Side-chain substitutions in a minibinder against a Fusarium oxysporum oxidoreductase

The target, an NADP-dependent oxidoreductase domain-containing protein, possibly shown as a single domain: MGLTRPTYRAIPIQGEIFAFLDHAYEAGVTFWDSADYYNDCEEIIGKWFRRTGKRGDIFLATKFGYVKNSQTFELNTSYVYVKKACAESLRLLDIESIDLSYLHTPNPETPIEETMRALKELQDEGKIKCIGLSAVTSTTLRRAAKIAPVAAIQIGYSAFGLY

The starting 81-residue binder: SEAERIQREIEELVRYVNKDPDRVERRIHELADREPKLAINILVGAFMQIVFGPLLVPQPRLERLVRVLLPTLPRLVAAQQ

Co-folded model of the target and the binder:
Amino acid sequence: MGLTRPTYRAIPIQGEIFAFLDHAYEAGVTFWDSADYYNDCEEIIGKWFRRTGKRGDIFLATKFGYVKNSQTFELNTSYVYVKKACAESLRLLDIESIDLSYLHTPNPETPIEETMRALKELQDEGKIKCIGLSAVTSTTLRRAAKIAPVAAIQIGYSAFGLY
Amino acid sequence: SEAERIQREIEELVRYVNKDPDRVERRIHELADREPKLAINILVGAFMQIVFGPLLVPQPRLERLVRVLLPTLPRLVAAQQ
Repeated sequence: MGLTRPTYRAIPIQGEIFAFLDHAYEAGVTFWDSADYYNDCEEIIGKWFRRTGKRGDIFLATKFGYVKNSQTFELNTSYVYVKKACAESLRLLDIESIDLSYLHTPNPETPIEETMRALKELQDEGKIKCIGLSAVTSTTLRRAAKIAPVAAIQIGYSAFGLY
Repeated sequence: SEAERIQREIEELVRYVNKDPDRVERRIHELADREPKLAINILVGAFMQIVFGPLLVPQPRLERLVRVLLPTLPRLVAAQQ
């Protein structure tokens, strides 16, 4: 029916992607919005950080919730999964802390309070700085905000959003 | 707001990358010529969404987009000097 998570093959264009990221940095574009679901984006960004040493100049946002390598848009936003997804993102990005972590989309099978408890704990541990929510209703936002401050929302937009 | 406009422009480029790549290329050049400061954020955002995002974009479409964007972005950076 609709397009599924990615069939893009990036094999020969990694050098071109690095050149593009270099140009974005030189242009002063330092708010980078990724997701763990986006192909090998976190891994490529991590390689860029290692090569350049410029992690400190980038405000890095990423997202979690879609199960990687799923062909069915499977969601997991449980407490345990949120902790696991964060650890994997930190590993791939090769960083100690994410500036902004987004719930990619709400999962009707997991109360937002459970997801927010995991995010609050990660925040308290210094693994993420700010919490964001994508594709949420105002009712869900109000529930989430009772657990921890929500620093950003995305509604109907994706990628390099300015806030 | 300017941020909302940037986001709308990114979504427009993504919406048409498969459907009408000629339109995408024209829009990239229009933005680069008419609004170079704004274009930087739009084009970087569109590139990241198209290359890394969930949309299936066939390899020839990706190569075509890269050929347009890679020379355009350095020109915009130079214009900021």

The site centers on a target helix bearing E16, I17, F20 and H23, with C41 and the aromatic loop residues Y38, Y157 and F160 nearby. The binder meets it mainly through helices 3 and 4 and the loop between them. All structures and binding effects here are computed, not measured. Each mutant is made from and compared with the incumbent, the best design so far.

1. V to Y at position 51 replaces a helix 3 residue that rests against target I17. The substitution is predicted to weaken binding greatly. No reliable pose emerges, so new contacts are unknown, but a large phenolic ring may not fit where valine sits.

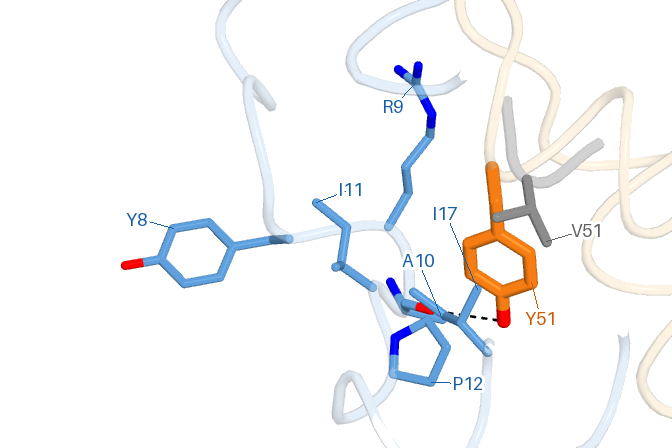
V to Y at position 51 near target R9, P12 and I17, with the old side chain gray, the new one orange and target residues blue. Dashes in these pictures mark polar contacts in a single prediction; the description keeps to bonds found in a majority of the models.

2. F to V at position 52 shortens a helix 3 side chain that touches target I17, C41 and I44. The result is a predicted loss. The mutant cannot be placed with confidence; valine is probably too short to span this hydrophobic patch.

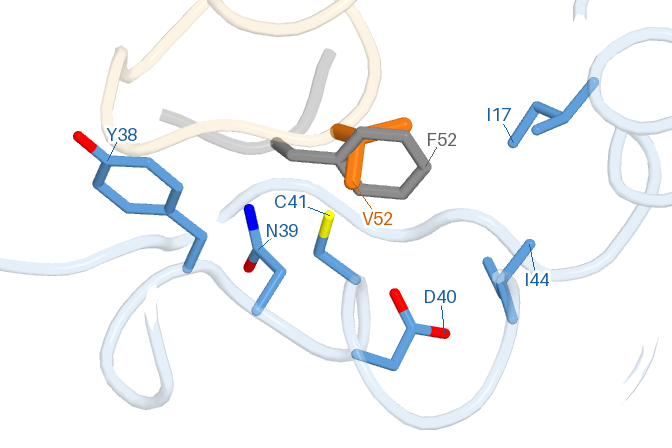
F to V at position 52, overlaid on the incumbent's pose, with target I17, C41 and I44.

3. F to Y at position 47 adds a hydroxyl to the helix 3 ring lying against target I17 and F20. This mutant is predicted to bind more weakly. Its pose is uncertain, but the hydroxyl may be buried without a hydrogen-bond partner.

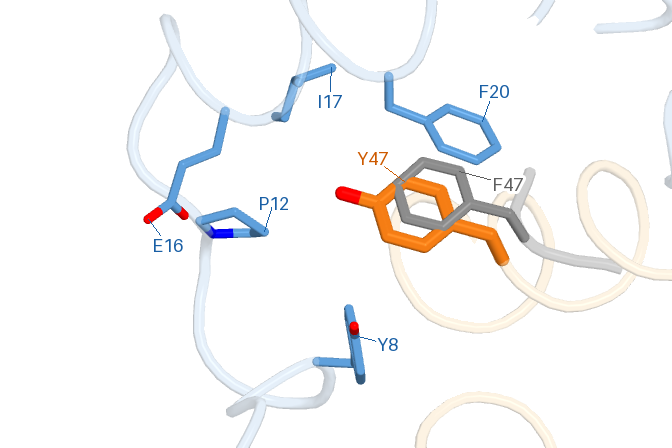
F to Y at position 47, with target E16, I17 and F20.

4. F to M at position 52 puts a flexible chain in place of the ring touching target I17, C41 and I44. Predicted binding is about the same, and the incumbent stays. Methionine keeps I17 and C41 and trades I44 for I45, while binder M48 reaches target W32. Given the valine result, nonpolar reach seems to matter more here than aromaticity.

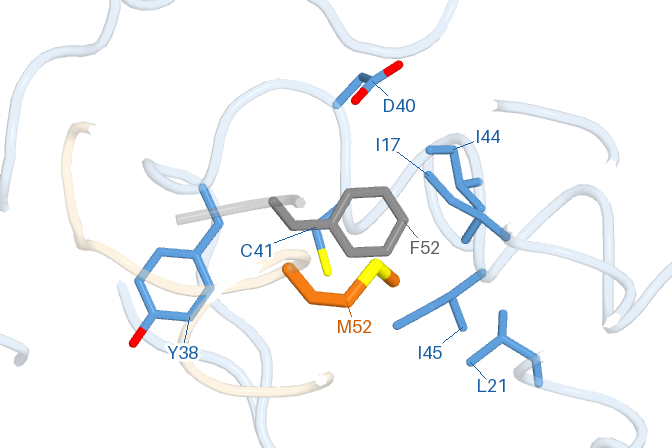
F to M at position 52, with target I17, C41, I44 and I45.

5. F to D at position 47 swaps the ring against target I17 and F20 for a short acid. A large predicted loss follows, with no dependable pose. Aspartate likely gives up hydrophobic contact while forcing a charge against nonpolar side chains.

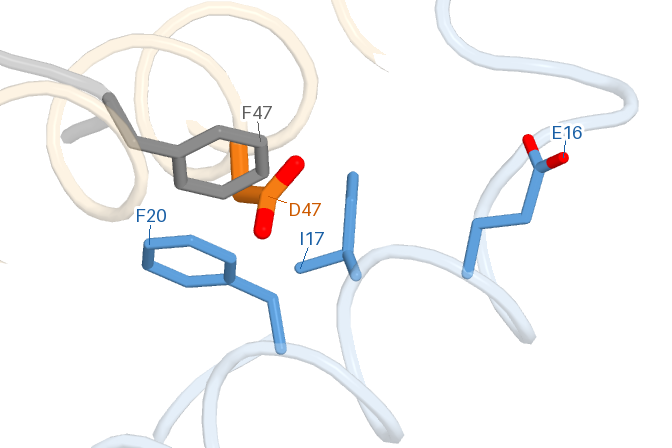
F to D at position 47, overlaid on the incumbent's pose, with target E16, I17 and F20.

6. M to Q at position 48 changes a helix 3 residue that contacts target L21 and F160. The substitution is predicted to weaken binding, and the pose is unresolved. Glutamine is similar in length, so the likely cost is its polar amide among hydrophobic neighbors.

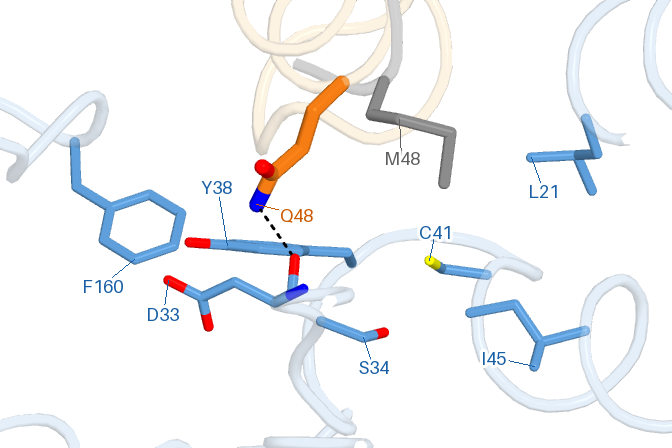
M to Q at position 48, with target L21 and F160.

7. G to A at position 53 adds a methyl to a loop residue that only grazes target Y38 and N39. Predicted binding is essentially unchanged, and alanine is not kept. It makes fuller contact with Y38, apparently too small an addition to matter.

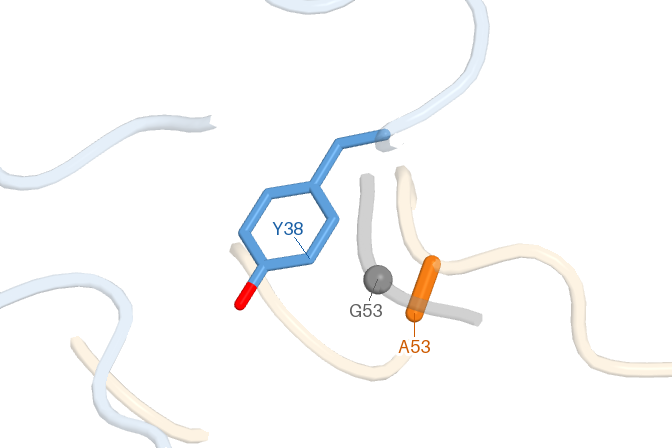
G to A at position 53, with target Y38.

8. F to H at position 47 sets a smaller, polar ring in place of the one meeting target I17 and F20. The mutant is predicted to bind far more weakly and has no trustworthy pose. Aromaticity alone seems insufficient: histidine's nitrogens need partners that these side chains cannot supply.

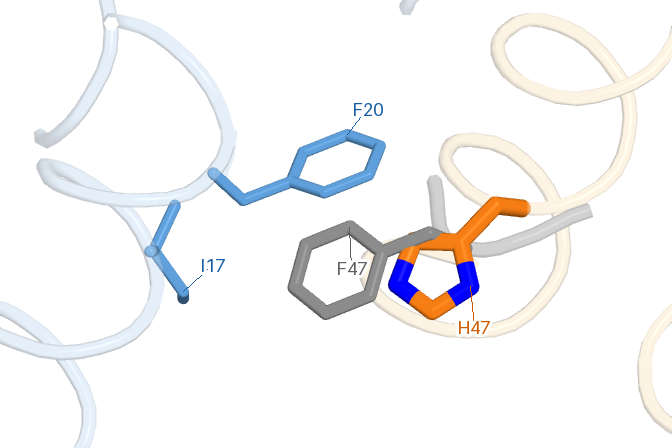
F to H at position 47, with target I17 and F20.

9. I to L at position 40 reshapes a helix 3 residue in slight contact with target A27 and V29. There is no clear predicted change, so isoleucine stays. Leucine settles against A27, binder F52 forms a backbone hydrogen bond with target N39, and binder E63 meets target I13. Added contacts evidently need not improve a design.

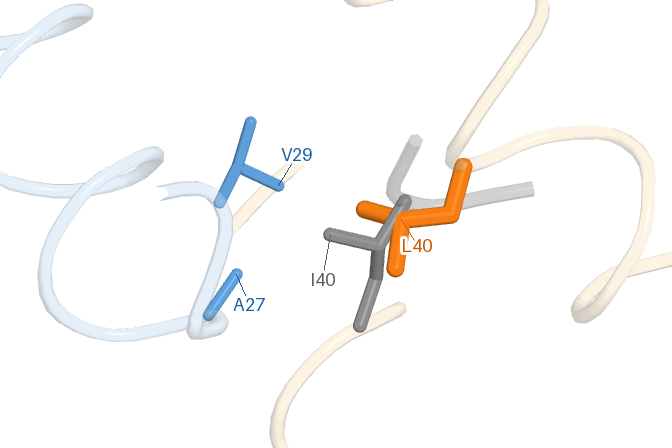
I to L at position 40, with target A27 and V29.

10. P to A at position 74 alters a helix 4 residue that touches target H23. It brings a predicted gain and becomes the incumbent. Alanine keeps that contact, binder V77 also reaches H23, and the F52 backbone bonds to target N39. Removing proline restores a backbone NH and may let the helix sit more comfortably along the target.

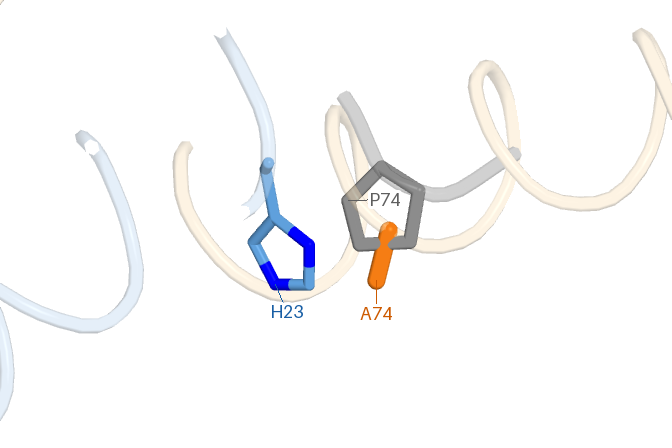
P to A at position 74, with target H23.

11. L to I at position 43 moves the branch point of a helix 3 residue that just brushes target F20. This is predicted to strengthen binding and is carried forward with A74. Isoleucine lies properly against F20, although the F52 hydrogen bond to N39 disappears. Closer cover of this central ring probably outweighs that bond.

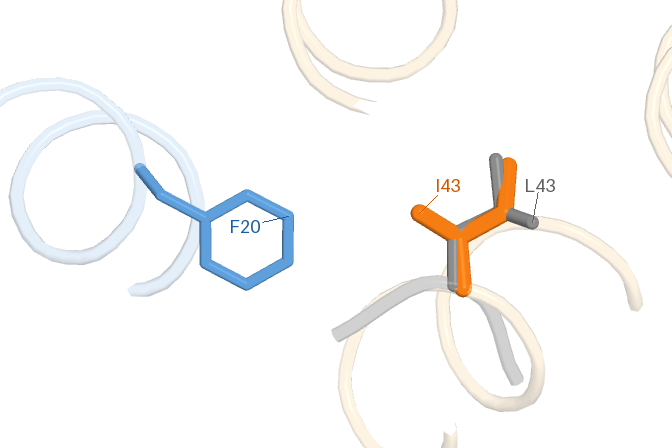
L to I at position 43, with target F20.

12. Q to I at position 49 makes a helix 3 residue hydrophobic where it has no consistent target contact. Predicted binding holds level, and the incumbent stands. Isoleucine reaches target F160 while binder F52 loses target Y38, and the two effects may cancel.

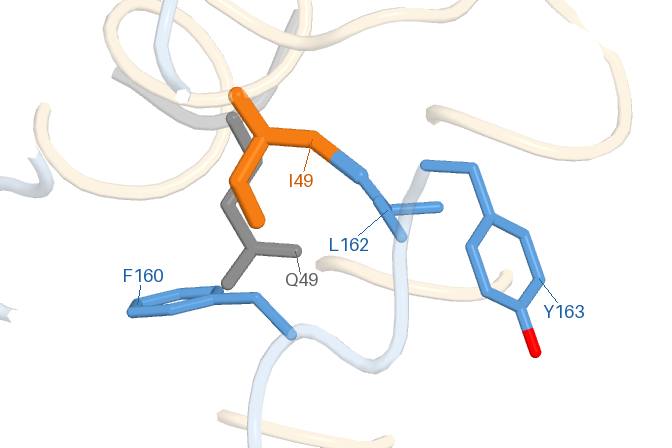
Q to I at position 49, with target F160, L162 and Y163.

13. L to M at position 69 changes a helix 4 residue with no lasting target contact. The mutant is predicted to bind far more tightly and takes over as incumbent. Methionine only skims target F20, but the pose shifts. Binder M48 gains W32, V51 leaves I17 and makes a backbone hydrogen bond to R9, and F52 exchanges Y38 and I44 for I45. Methionine's own contact cannot explain the gain, which may come from this reseating.

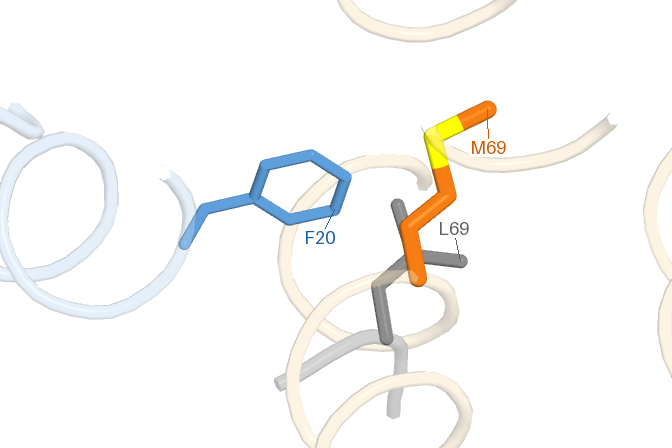
L to M at position 69, with target F20.

14. F to I at position 47 offers a branched aliphatic in place of the ring bridging target I17 and F20. The predicted loss is large. Isoleucine retains only F20, and the pose moves: binder I43 loses F20, F52 loses I45 and P54 loses Y37, while M48 gains F20, V51 regains I17 and F52 regains I44. Together, the variants here suggest a need for both phenylalanine's shape and its nonpolar character.

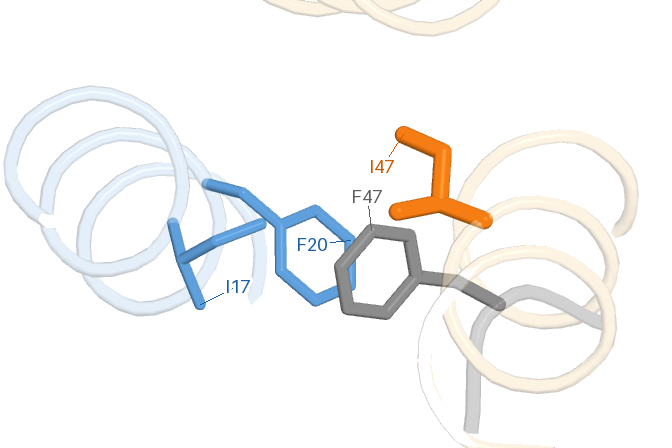
F to I at position 47, with target I17 and F20.

15. L to V at position 56 trims a loop residue that now contacts target L3, R5 and F73. The substitution is predicted to weaken binding. Valine holds no steady contact, presumably because it falls short of the patch that leucine reaches.

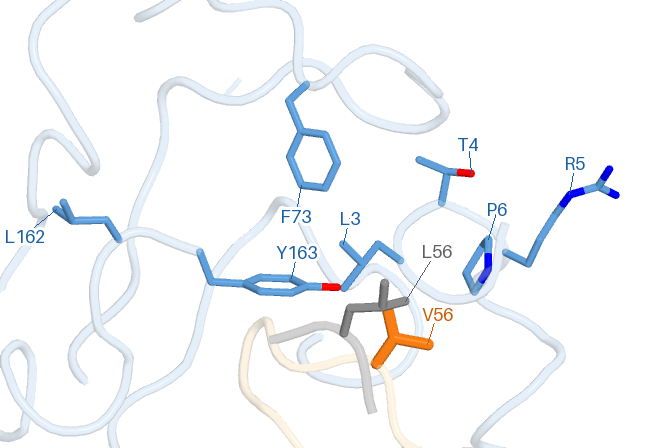
L to V at position 56, with target L3, R5 and F73.

16. L to F at position 55 enlarges a loop residue whose backbone hydrogen-bonds to target R9. The mutant is predicted to bind much more weakly. That bond survives, but the pose changes. Binder V44 and M48 gain F160 and V51 regains I17, whereas M48 loses W32, F52 loses I45 and P54 loses Y66. The bulkier ring may push the binder out of its favored seat.

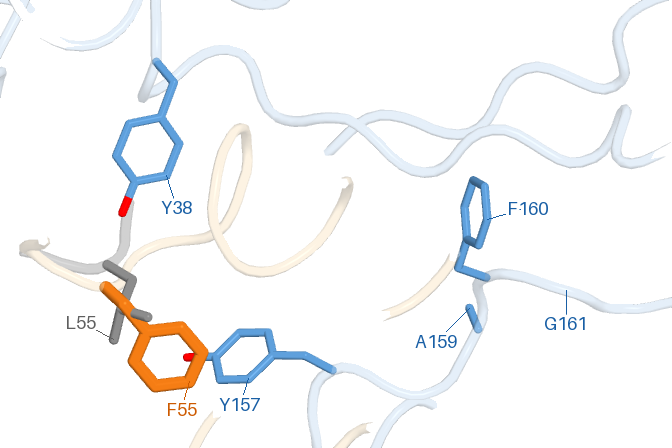
L to F at position 55, with target Y38, Y157 and F160.

17. L to I at position 62 shifts the branching of a helix 4 residue lying against target R9. The outcome is a large predicted loss. Isoleucine leaves R9 and only brushes Y8 and I13. In the altered pose, V51 regains I17 and F52 regains I44 and its N39 bond, but the M48–W32, F52–I45 and P54–Y66 contacts go. Branching near the backbone may keep this residue from lying along the arginine.

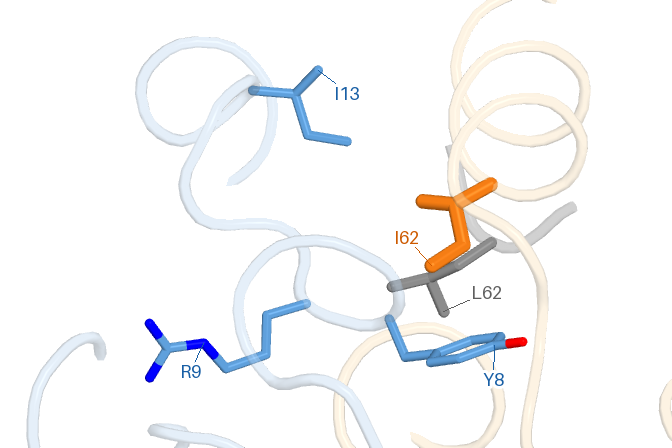
L to I at position 62, with target Y8, R9 and I13.

The best design carries I43, M69 and A74. It has a confidently modelled interface and is predicted to bind far more tightly than the start: SEAERIQREIEELVRYVNKDPDRVERRIHELADREPKLAINIIVGAFMQIVFGPLLVPQPRLERLVRVMLPTLARLVAAQQ

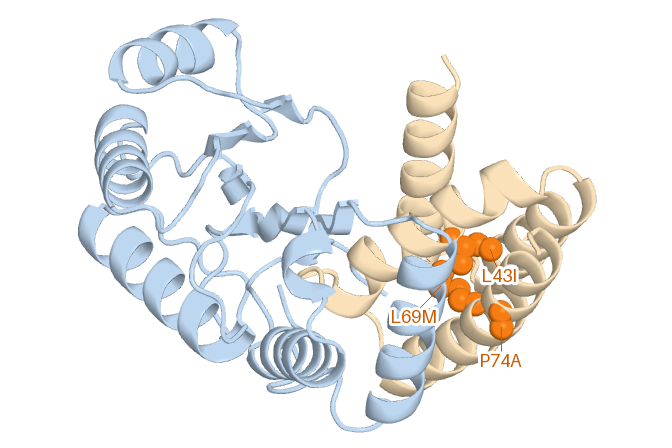
The final complex, with the target pale blue, the binder pale orange and side chains that differ from the start as orange spheres.

The predictions favor a hydrophobic core around target I17 and F20. Binder position 47 wants phenylalanine to bridge them, with I43, V44, L70 and L73 further covering F20. Position 52 wants a long nonpolar side chain toward I17, C41 and I45; methionine matches phenylalanine there, though only the starting design tests this. Position 48, facing W32, favors methionine over a polar amide. Methionine at 69 appears to help indirectly, and alanine is preferred to proline at 74, beside H23.

At the edge of the site, target R9 is held by the backbones of binder I50, V51 and L55, by Q59, and by L62 lying alongside it. Binder L56 reaches target L3, R5 and F73, and binder R67 forms a salt bridge with target E16, an interaction no mutant tests. The predictions argue against polar groups at 47 and 48, shorter side chains at 52 and 56, aromatic bulk at 51 and 55, and isoleucine at 47 or 62. The extra nonpolar contacts tried at 40, 49 and 53 bring no predicted benefit.